The target was a lysozyme from Enterobacteriaceae, with this sequence: MQISNNGIALIKRFEGCRLTAYPDPGTGGDPWTIGYGWTGKVDGKPIKPGMKIDDATADRLLRTGVVSFDQAVSKMLKVSVTQNQYDALVSLAYNIGTRALSTSTLMKKLNAGDVKGKRRLSTVWQILIFLRG

The starting nanobody, numbered sequentially along its chain, was: QVQLVESGGGLVQPRGSLRLSCAASGFTFSSYAMSWYRQAPGKEREMVSTISSKTGHPNYSDSVKGRFTISRDNAKNTVYLHMNSLKPEDTAVYYCNAGDDDDGPWGQGTQVTVSS

This is the structural model for those sequences.
């Protein structure tokens, strides 16, 4: 499976977009961040205070950055899920990281076919529905 | 073990303000989105606000947008809900939650009562 356009839209809504670089909200410094939570290089250049991008660049950076999270979720998932559930898992991986998701109680229960794991995924989906409005 | 402790609720006049706090422990707080929910008597628990861990971006339900402000302090493992322009329909028990675990943790909640 791969993330749908609906999944991309959910990540955009959840993370918000900032077109001027800003310091990490948790540290007050590094890693500097831009777009929808991008911390890598922008056109070969590290993010610096005062760096600006446009909406098209922010979208491109997100779609590029999501590829690795999408691939990781596809590999760690051992059971069938709906597209909406898959999009929710990729959104969660984008937020907390692929390592944290792969070792999470949520992923363990889901892959074991545990009913609680499936309910947990439904709860994550309800958060994403909330974000859609 | 994961714990969430809500506080700051009380009885308030309409158009009044309250600041709720949620102290979290037992997990890596800075890695998780945090959300505020509320439940009025006889109603289902509903999400009113969430804040991203990655970007710190807030989201609000239409019923509270423009009146409530969510924030977080990762150094204190605390999420806040600053509530302004309170209305009687905001009367509920308020809960915080990390968005990835349905079985827990839920705290005891904090009661907000907006008198008429």
């Amino acid at each position: 499976m791969q993330i749908s356009n609906n999944g991309i839209a959910l990540i955009k809504r959840f993370e918000g977009c900032r077109l001027t670089a800003y310091p990490d909200p948790g540290t007050g410094g590094d890693p500097w961040t831009i777009g929808y939570g991008w911390t890598g290089k922008v056109d070969g250049k590290p993010i610096k205070p005062g760096m600006k991008i446009d909406d098209a660049t922010a979208d491109r950076l997100l779609r590029t950055g999501v590829v690795s999270f999408d691939q990781a979720v596809s590999k760690m998932l051992k059971v069938s899920v709906t597209q909406n559930q898959y999009d929710a898992l990729v959104s969660l991986a984008y937020n907390i990281g692929t390592r944290a998701l792969s070792t999470s109680t949520l992923m363990k229960k889901l892959n074991a076919g545990d009913v609680k794991g499936k309910r947990r995924l439904s709860t994550v989906w309800q958060i994403l529905i909330f974000l859609r409005g | 073990q994961v714990q969430l402790v809500e506080s700051g609720g009380g009885l308030v006049q309409p158009r009044g303000s309250l600041r709720l706090s949620c102290a979290a422990s037992g997990f890596t707080f800075s890695s998780y989105a945090m959300s505020w929910y509320r439940q009025a008597p006889g109603k289902e628990r509903e999400m009113v606000s969430t804040i991203s861990s990655k970007t710190g971006h807030p989201n609000y339900s239409d019923s509270v947008k423009g009146r409530f402000t969510i924030s977080r302090d990762n150094a204190k493992n605390t999420v806040y809900l600053h509530m302004n322009s309170l209305k009687p329909e905001d009367t509920a028990v308020y809960y915080c939650n990390a968005g990835d675990d349905d079985d827990g943790p839920w705290g005891q909640g904090t009661q907000v009562t907006v008198s008429s």

Every structure and outcome here was predicted by computer, and none was measured in an assay.

## Mutant 1

We begin with three nanobody mutations: serine 53 to glycine and threonine 55 to asparagine in CDR2, and aspartate 101 to glycine in CDR3. Ser53 had hydrogen-bonded to lysozyme's Asn95, Thr55 to both the side chain and backbone of its Glu15, and Asp101 had rested against its Arg120.

This mutant was expected to be a far weaker binder than the parent sequence, here the starting design. It could not be placed reliably on the target, perhaps because two polar anchors were disturbed at once.

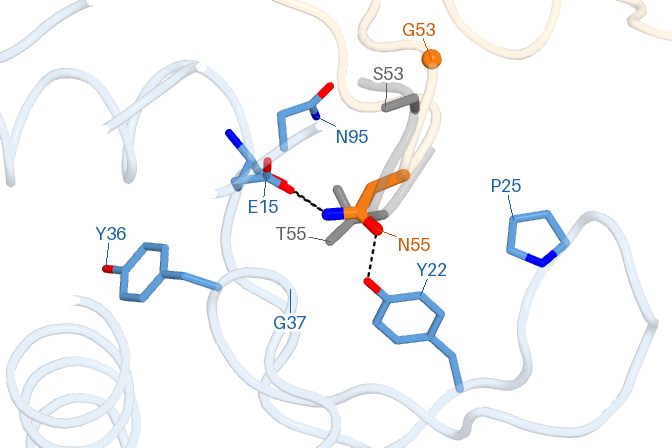
Threonine 55 to asparagine and serine 53 to glycine near target Glu15 and Asn95, with old side chains gray, new ones orange and target residues blue. Throughout, dashed lines are the polar contacts of just the one model drawn; the text goes by what most predictions agree on, which may be fewer bonds.

## Mutant 2

Next came threonine 55 to valine, asparagine 59 to phenylalanine and aspartate 102 to proline. Thr55 had held the target's Glu15, Asn59 had bonded to its Arg13 backbone and touched Leu131, and Asp102 had formed a salt bridge with its Arg120.

A far weaker binder was expected, and no dependable pose emerged. Valine has threonine's shape without the hydroxyl, and all three replacements gave up polar groups, a plausible cause.

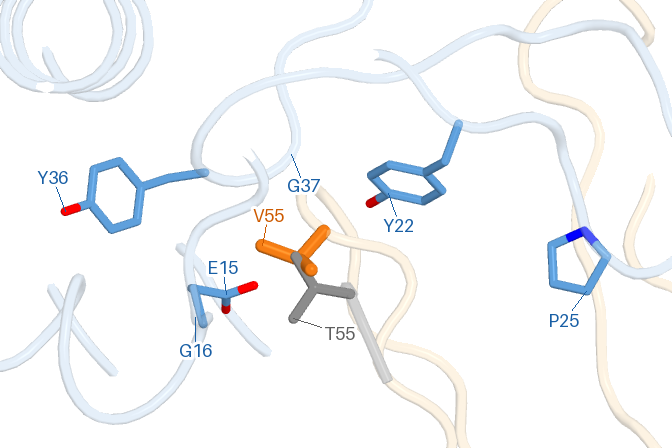
Threonine 55 to valine, near target Glu15 and Gly16.

## Mutant 3

Here the mutations were threonine 55 to serine, histidine 57 to tyrosine and aspartate 101 to serine. The first two residues had met lysozyme's Glu15, His57 also covered its Gly16, and Asp101 lay against its Arg120.

The mutant was expected to bind far more weakly, and its placement was uncertain. Serine retained a hydroxyl at 55, so that group alone could not preserve this combination.

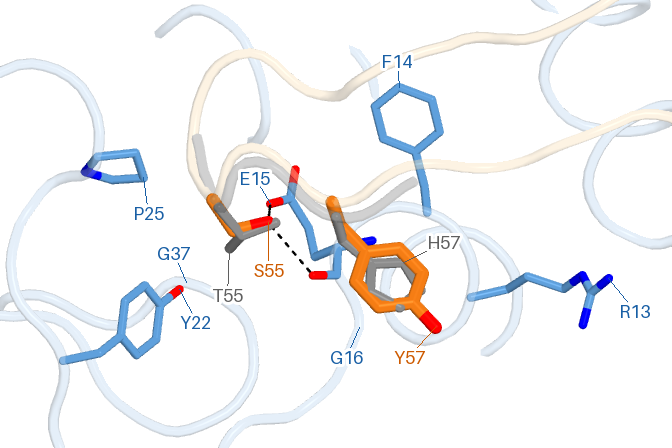
Threonine 55 to serine and histidine 57 to tyrosine, near target Glu15 and Gly16.

## Mutant 4

This pair was histidine 57 to tryptophan and aspartate 103 to leucine. His57 had lain over target Glu15 and Gly16, while Asp103 had paired with target Lys109 and touched Lys116.

The result was expected to be a much weaker binder, with no trustworthy complex. Tryptophan may have been too bulky there, though the lost charge could also have mattered.

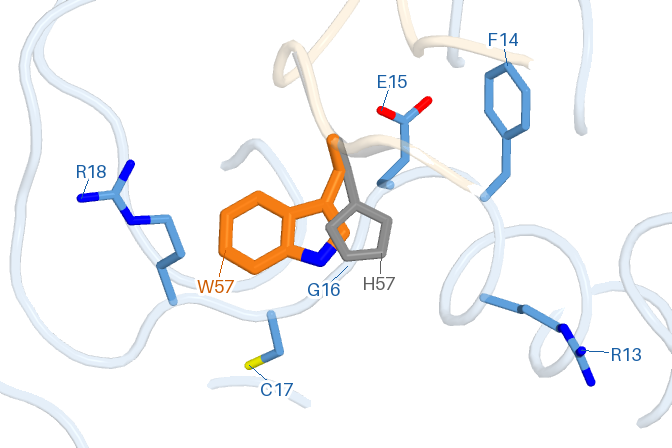
Histidine 57 to tryptophan near target Glu15 and Gly16, with the mutant laid onto the parent's pose.

## Mutant 5

Three mutations fell within CDR3: glycine 99 to leucine, aspartate 100 to asparagine and aspartate 102 to threonine. Gly99 had only grazed lysozyme's Val124 and Ile127, Asp100 had brushed its Leu106 and Val124, and Asp102 had bridged to its Arg120.

This one was expected to be a stronger binder and became the parent sequence. Leu99 settled against target Phe14 and Ile127, while Asn100 and Thr102 made only light contact. The nanobody lost its packing from Met47 and Thr50 onto target Phe130, and Asn59 switched its backbone partner from Arg13 to Phe14. Covering hydrophobic surface and shedding negative charge may both have helped.

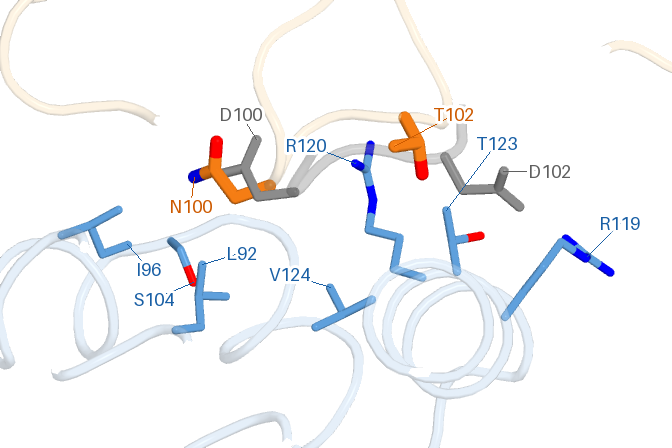
Aspartate 102 to threonine and aspartate 100 to asparagine, near target Ile96, Arg120 and Thr123.

## Mutant 6

Histidine 57 to lysine was combined with leucine 99 to phenylalanine. His57 had covered target Glu15 and Gly16, and Leu99 had met target Phe14 and Ile127.

The pair was expected to make a far weaker binder. Lys57 kept the old contacts and added a hydrogen bond to the target's Arg13 backbone, but Phe99 merely skimmed its Val124, and the nanobody's Lys54 left target Gly37. The rigid ring may not have fitted where leucine had.

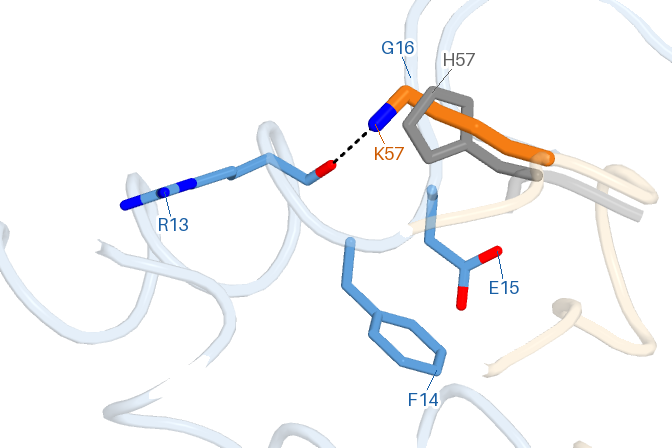
Histidine 57 to lysine, near target Arg13, Glu15 and Gly16.

## Mutant 7

Then came asparagine 59 to aspartate and leucine 99 to valine. Asn59 had bonded to lysozyme's Phe14 backbone and touched its Leu131, while Leu99 spanned its Phe14 and Ile127.

Expected binding was far weaker. Asp59 traded the backbone bond for a salt bridge with target Arg13, and nanobody Met47 regained target Phe130. The shorter Val99 reached Ile127 but not Phe14. Losing both links to Phe14 possibly outweighed the gains.

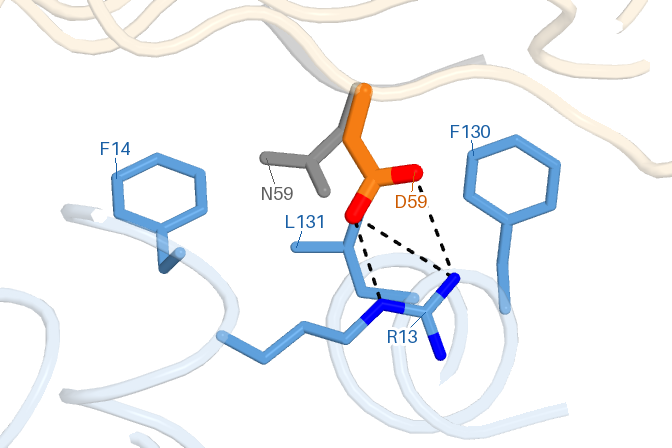
Asparagine 59 to aspartate, near target Arg13, Phe14 and Leu131.

## Mutant 8

The next mutant carried leucine 99 to aspartate and aspartate 101 to arginine. Leu99 had sat against target Phe14 and Ile127, and Asp101 by now formed a salt bridge with target Arg120.

It was expected to be a much weaker binder and found no convincing pose. A carboxylate on hydrophobic surface, or one arginine facing another, could each have been responsible.

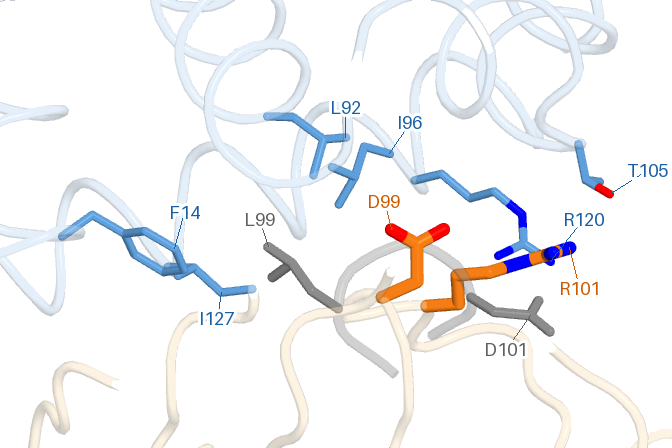
Leucine 99 to aspartate and aspartate 101 to arginine near target Phe14, Arg120 and Ile127, with the mutant laid onto the parent's pose.

## Mutant 9

Serine 52 to leucine came with aspartate 103 to leucine. Ser52 had touched lysozyme's Phe14 and hydrogen-bonded to its Glu15 and Asn95. In this parent, Asp103 paired with target Arg120.

A far weaker binder was the expectation, and the pose was unresolved. Leucine at 52 probably crowded a polar site whose hydrogen bonds it could not replace, although that mutation was not tested alone.

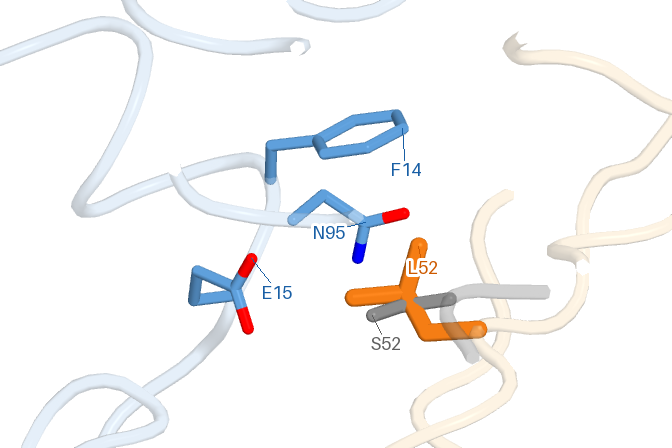
Serine 52 to leucine, near target Phe14, Glu15 and Asn95.

## Mutant 10

This mutant joined histidine 57 to lysine, asparagine 100 to aspartate and aspartate 103 to leucine. His57 had covered target Glu15 and Gly16, Asn100 had lightly touched target Leu92, Ile96 and Arg120, and Asp103 had bridged to that arginine.

It was expected to be a weaker binder. Lys57 again bonded to the target's Arg13 backbone, Asp100 took over the Arg120 bridge and bonded to the Val124 backbone, and Leu103 grazed Thr105. Nanobody Thr102 also gained target Ile96. These contacts did not explain the decline.

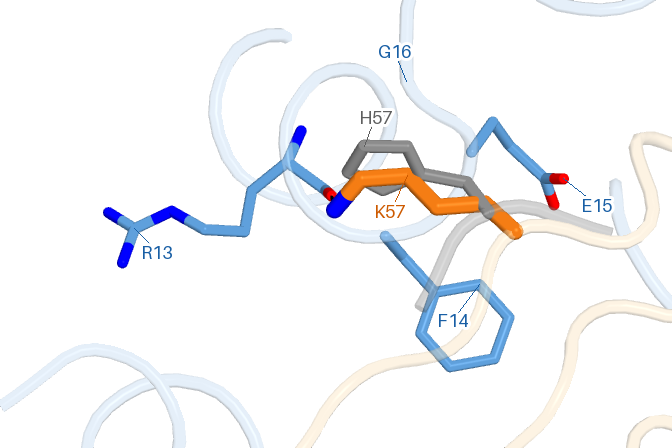
Histidine 57 to lysine, with target residues Arg13 through Gly16.

## Mutant 11

The mutations here were glycine 56 to tyrosine, asparagine 59 to glutamate and threonine 102 to tyrosine. Gly56 had brushed lysozyme's Pro25, Asn59 had met its Phe14 backbone and Leu131, and Thr102 had skimmed its Arg120 and Thr123.

Together they were expected to give a weaker binder. Tyr56 leaned on target Pro25, Tyr102 on Thr123, and Glu59 bridged to Arg13 while keeping Leu131. The lost backbone bond, or a loop deprived of glycine's flexibility, may have cost more than these contacts returned.

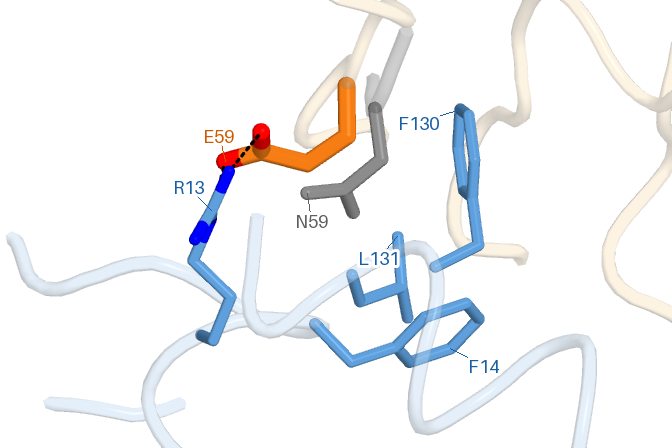
Asparagine 59 to glutamate, near target Arg13, Phe14 and Leu131.

## Mutant 12

Threonine 50 to leucine, in CDR2, was paired with aspartate 103 to leucine. Thr50 had scarcely reached target Phe14, and Asp103 had formed a salt bridge with target Arg120.

A stronger binder was expected, so both mutations entered the parent sequence. Leu50 lay against target Phe14 and Phe130, while Leu103 only brushed Leu121 and Thr123. Nanobody Met47 recovered Phe130, and Asn59 returned to the Arg13 backbone. Leucine plausibly suited the two aromatic rings better than a short polar side chain, but its effect was not isolated.

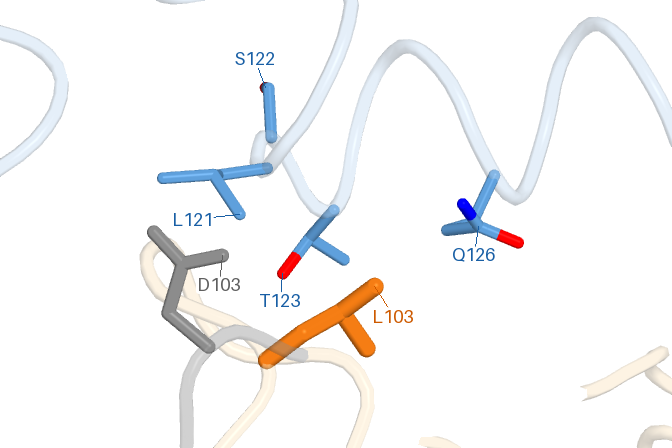
Aspartate 103 to leucine near target Leu121, Thr123 and Gln126, with the old binder laid onto the new pose.

## Mutant 13

In CDR1 we had tyrosine 32 to phenylalanine and alanine 33 to serine, and in CDR3, glycine 104 to serine. Tyr32 had touched lysozyme's Ile96, Ala33 its Phe14, and Gly104 had no lasting contact.

The mutant was expected to be a stronger binder, and all three mutations were carried forward. Ser33 hydrogen-bonded to target Asn95, while Phe32 and Ser104 had no consistent partner. The new bond offered a likely reason, though changes in loop shape could also have contributed.

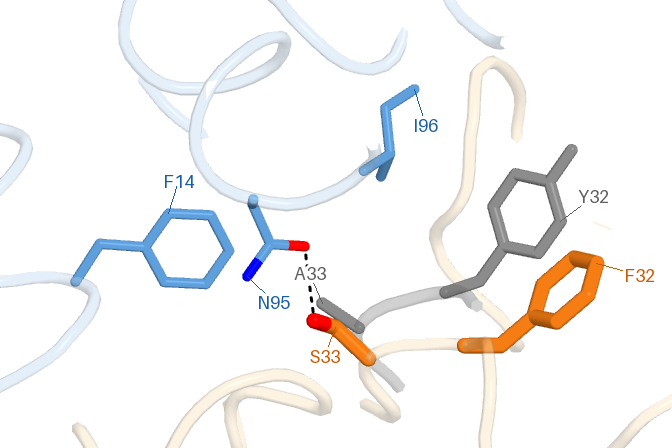
Alanine 33 to serine and tyrosine 32 to phenylalanine, near target Phe14, Asn95 and Ile96.

## Mutant 14

Back in CDR2, lysine 54 to histidine accompanied histidine 57 to tyrosine. Lys54 had stretched along target Glu15, Gly37, Tyr94 and Asn95, and His57 had covered Glu15 and Gly16.

This was expected to be a far weaker binder. His54 bonded to the target's Gly37 and Tyr94 backbones but lost Asn95, and Tyr57 kept its predecessor's contacts. Elsewhere, nanobody Met47 and Leu103 gained packing, but Leu50 and Asn59 left target Phe130, and Tyr37 lost its bond to target Gln126. That shift, or the missing positive charge near Glu15, may have been the cause.

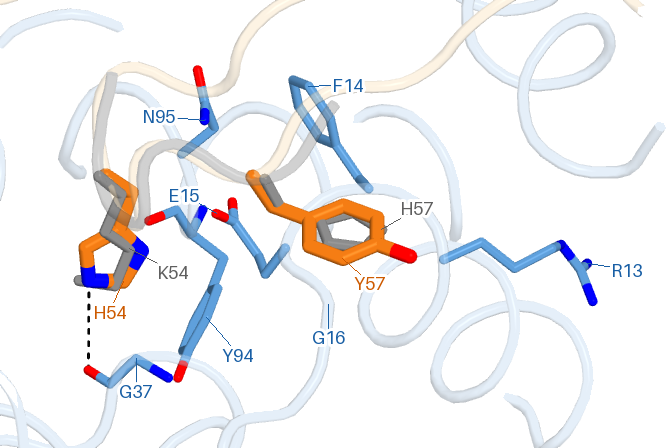
Lysine 54 to histidine and histidine 57 to tyrosine, near target Glu15, Gly37 and Tyr94.

## Mutant 15

Another trio was threonine 55 to lysine, leucine 99 to histidine and asparagine 100 to phenylalanine. Thr55 had bonded to lysozyme's Glu15, Leu99 now rested on its Thr123, and Asn100 grazed its Leu92, Ile96 and Thr123.

Binding was expected to be far weaker, with no reliable arrangement of the two proteins. Although lysine complements glutamate in charge, it was probably too long to reproduce threonine's close hydrogen bonds. The CDR3 mutations may have shared the blame.

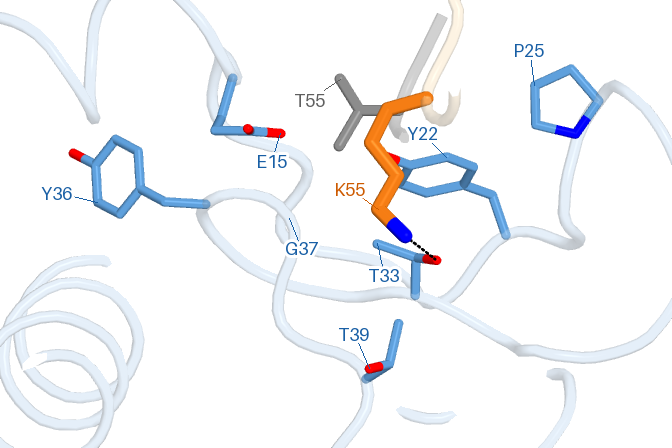
Threonine 55 to lysine, near target Glu15, Tyr22 and Pro25.

## Mutant 16

Leucine 50 to valine was tried with threonine 55 to lysine. Leu50 had spanned target Phe14 and Phe130, and Thr55 had gripped target Glu15.

Again a much weaker binder was expected, without a credible pose. Lys55 was common to this mutant and the previous one, making it a suspect, while valine may have fallen short of the aromatic rings.

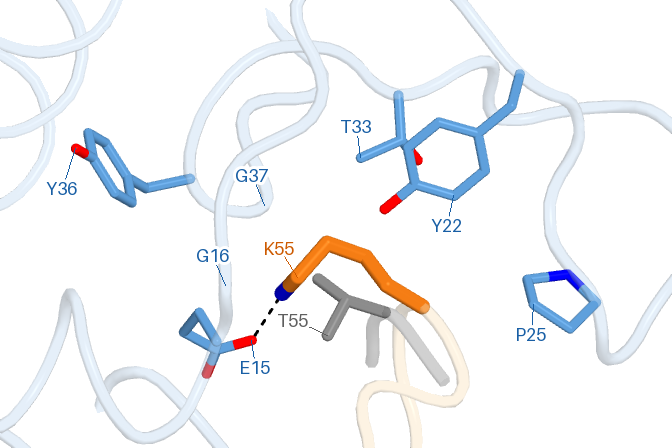
Threonine 55 to lysine, near target Glu15, Gly16 and Gly37.

## Mutant 17

Three CDR2 mutations came together: threonine 55 to aspartate, histidine 57 to valine and asparagine 59 to tyrosine. Thr55 and His57 had both met lysozyme's Glu15, while Asn59 bonded to its Arg13 backbone and touched Phe130 and Leu131.

The mutant was expected to be a far weaker binder and could not be positioned with confidence. Asp55 would have put a negative charge beside Glu15, and the other mutations likely disturbed the same stretch.

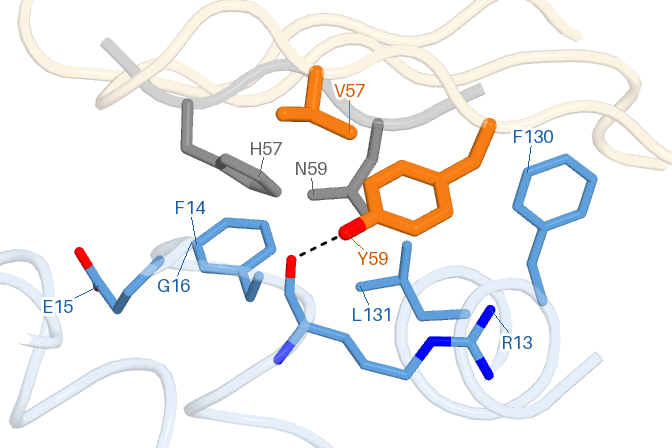
Asparagine 59 to tyrosine and histidine 57 to valine, near target Arg13, Glu15 and Phe130.

## What the predictions favored

The best design was mutant 13, which included the mutations of mutants 5 and 12. Its interface was predicted with confidence, and it was expected to be a far stronger binder than the starting nanobody.

Its sequence was: QVQLVESGGGLVQPRGSLRLSCAASGFTFSSFSMSWYRQAPGKEREMVSLISSKTGHPNYSDSVKGRFTISRDNAKNTVYLHMNSLKPEDTAVYYCNALNDTLSPWGQGTQVTVSS

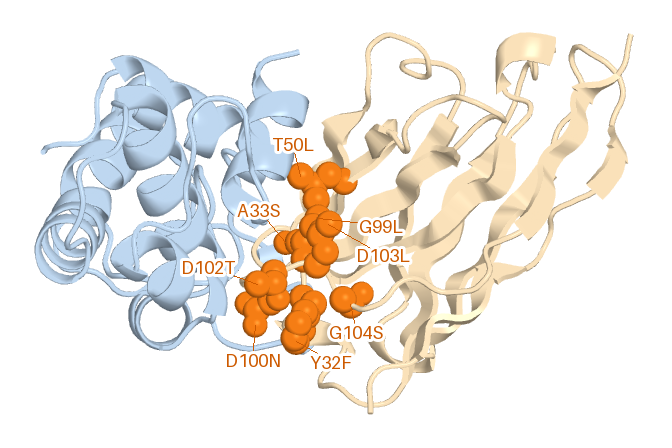
The final complex, with lysozyme pale blue, the nanobody pale orange and side chains that differ from the start as orange spheres.

Since mutations always came in groups, the lessons for single positions remained inferences. The predictions favored a precise polar fit around lysozyme's Glu15 and Asn95, with small hydroxyl side chains at nanobody positions 33, 52 and 55, a long lysine at 54 and histidine at 57. Every mutant that replaced Thr55, even with serine, lost its reliable pose. At 59, they favored neutral asparagine bonding to the target's backbone over acids that bridged to its Arg13.

Alongside that polar core, they favored aliphatic cover for target Phe14 and Phe130, with Leu50 meeting both and framework Met47 meeting Phe130. Framework Tyr37 added a hydrogen bond to target Gln126. In CDR3, they favored a less acidic loop, with Leu99 and Thr102 at target Thr123, Leu103 at Gln126, and Asp101 retained beside target Ser104 and Thr105.

The changes to avoid, on these predictions, were bulk or charge at 52 and 55, substitutions at 54 and 57, a smaller, aromatic or charged residue at 99, and giving up backbone hydrogen bonds for salt bridges.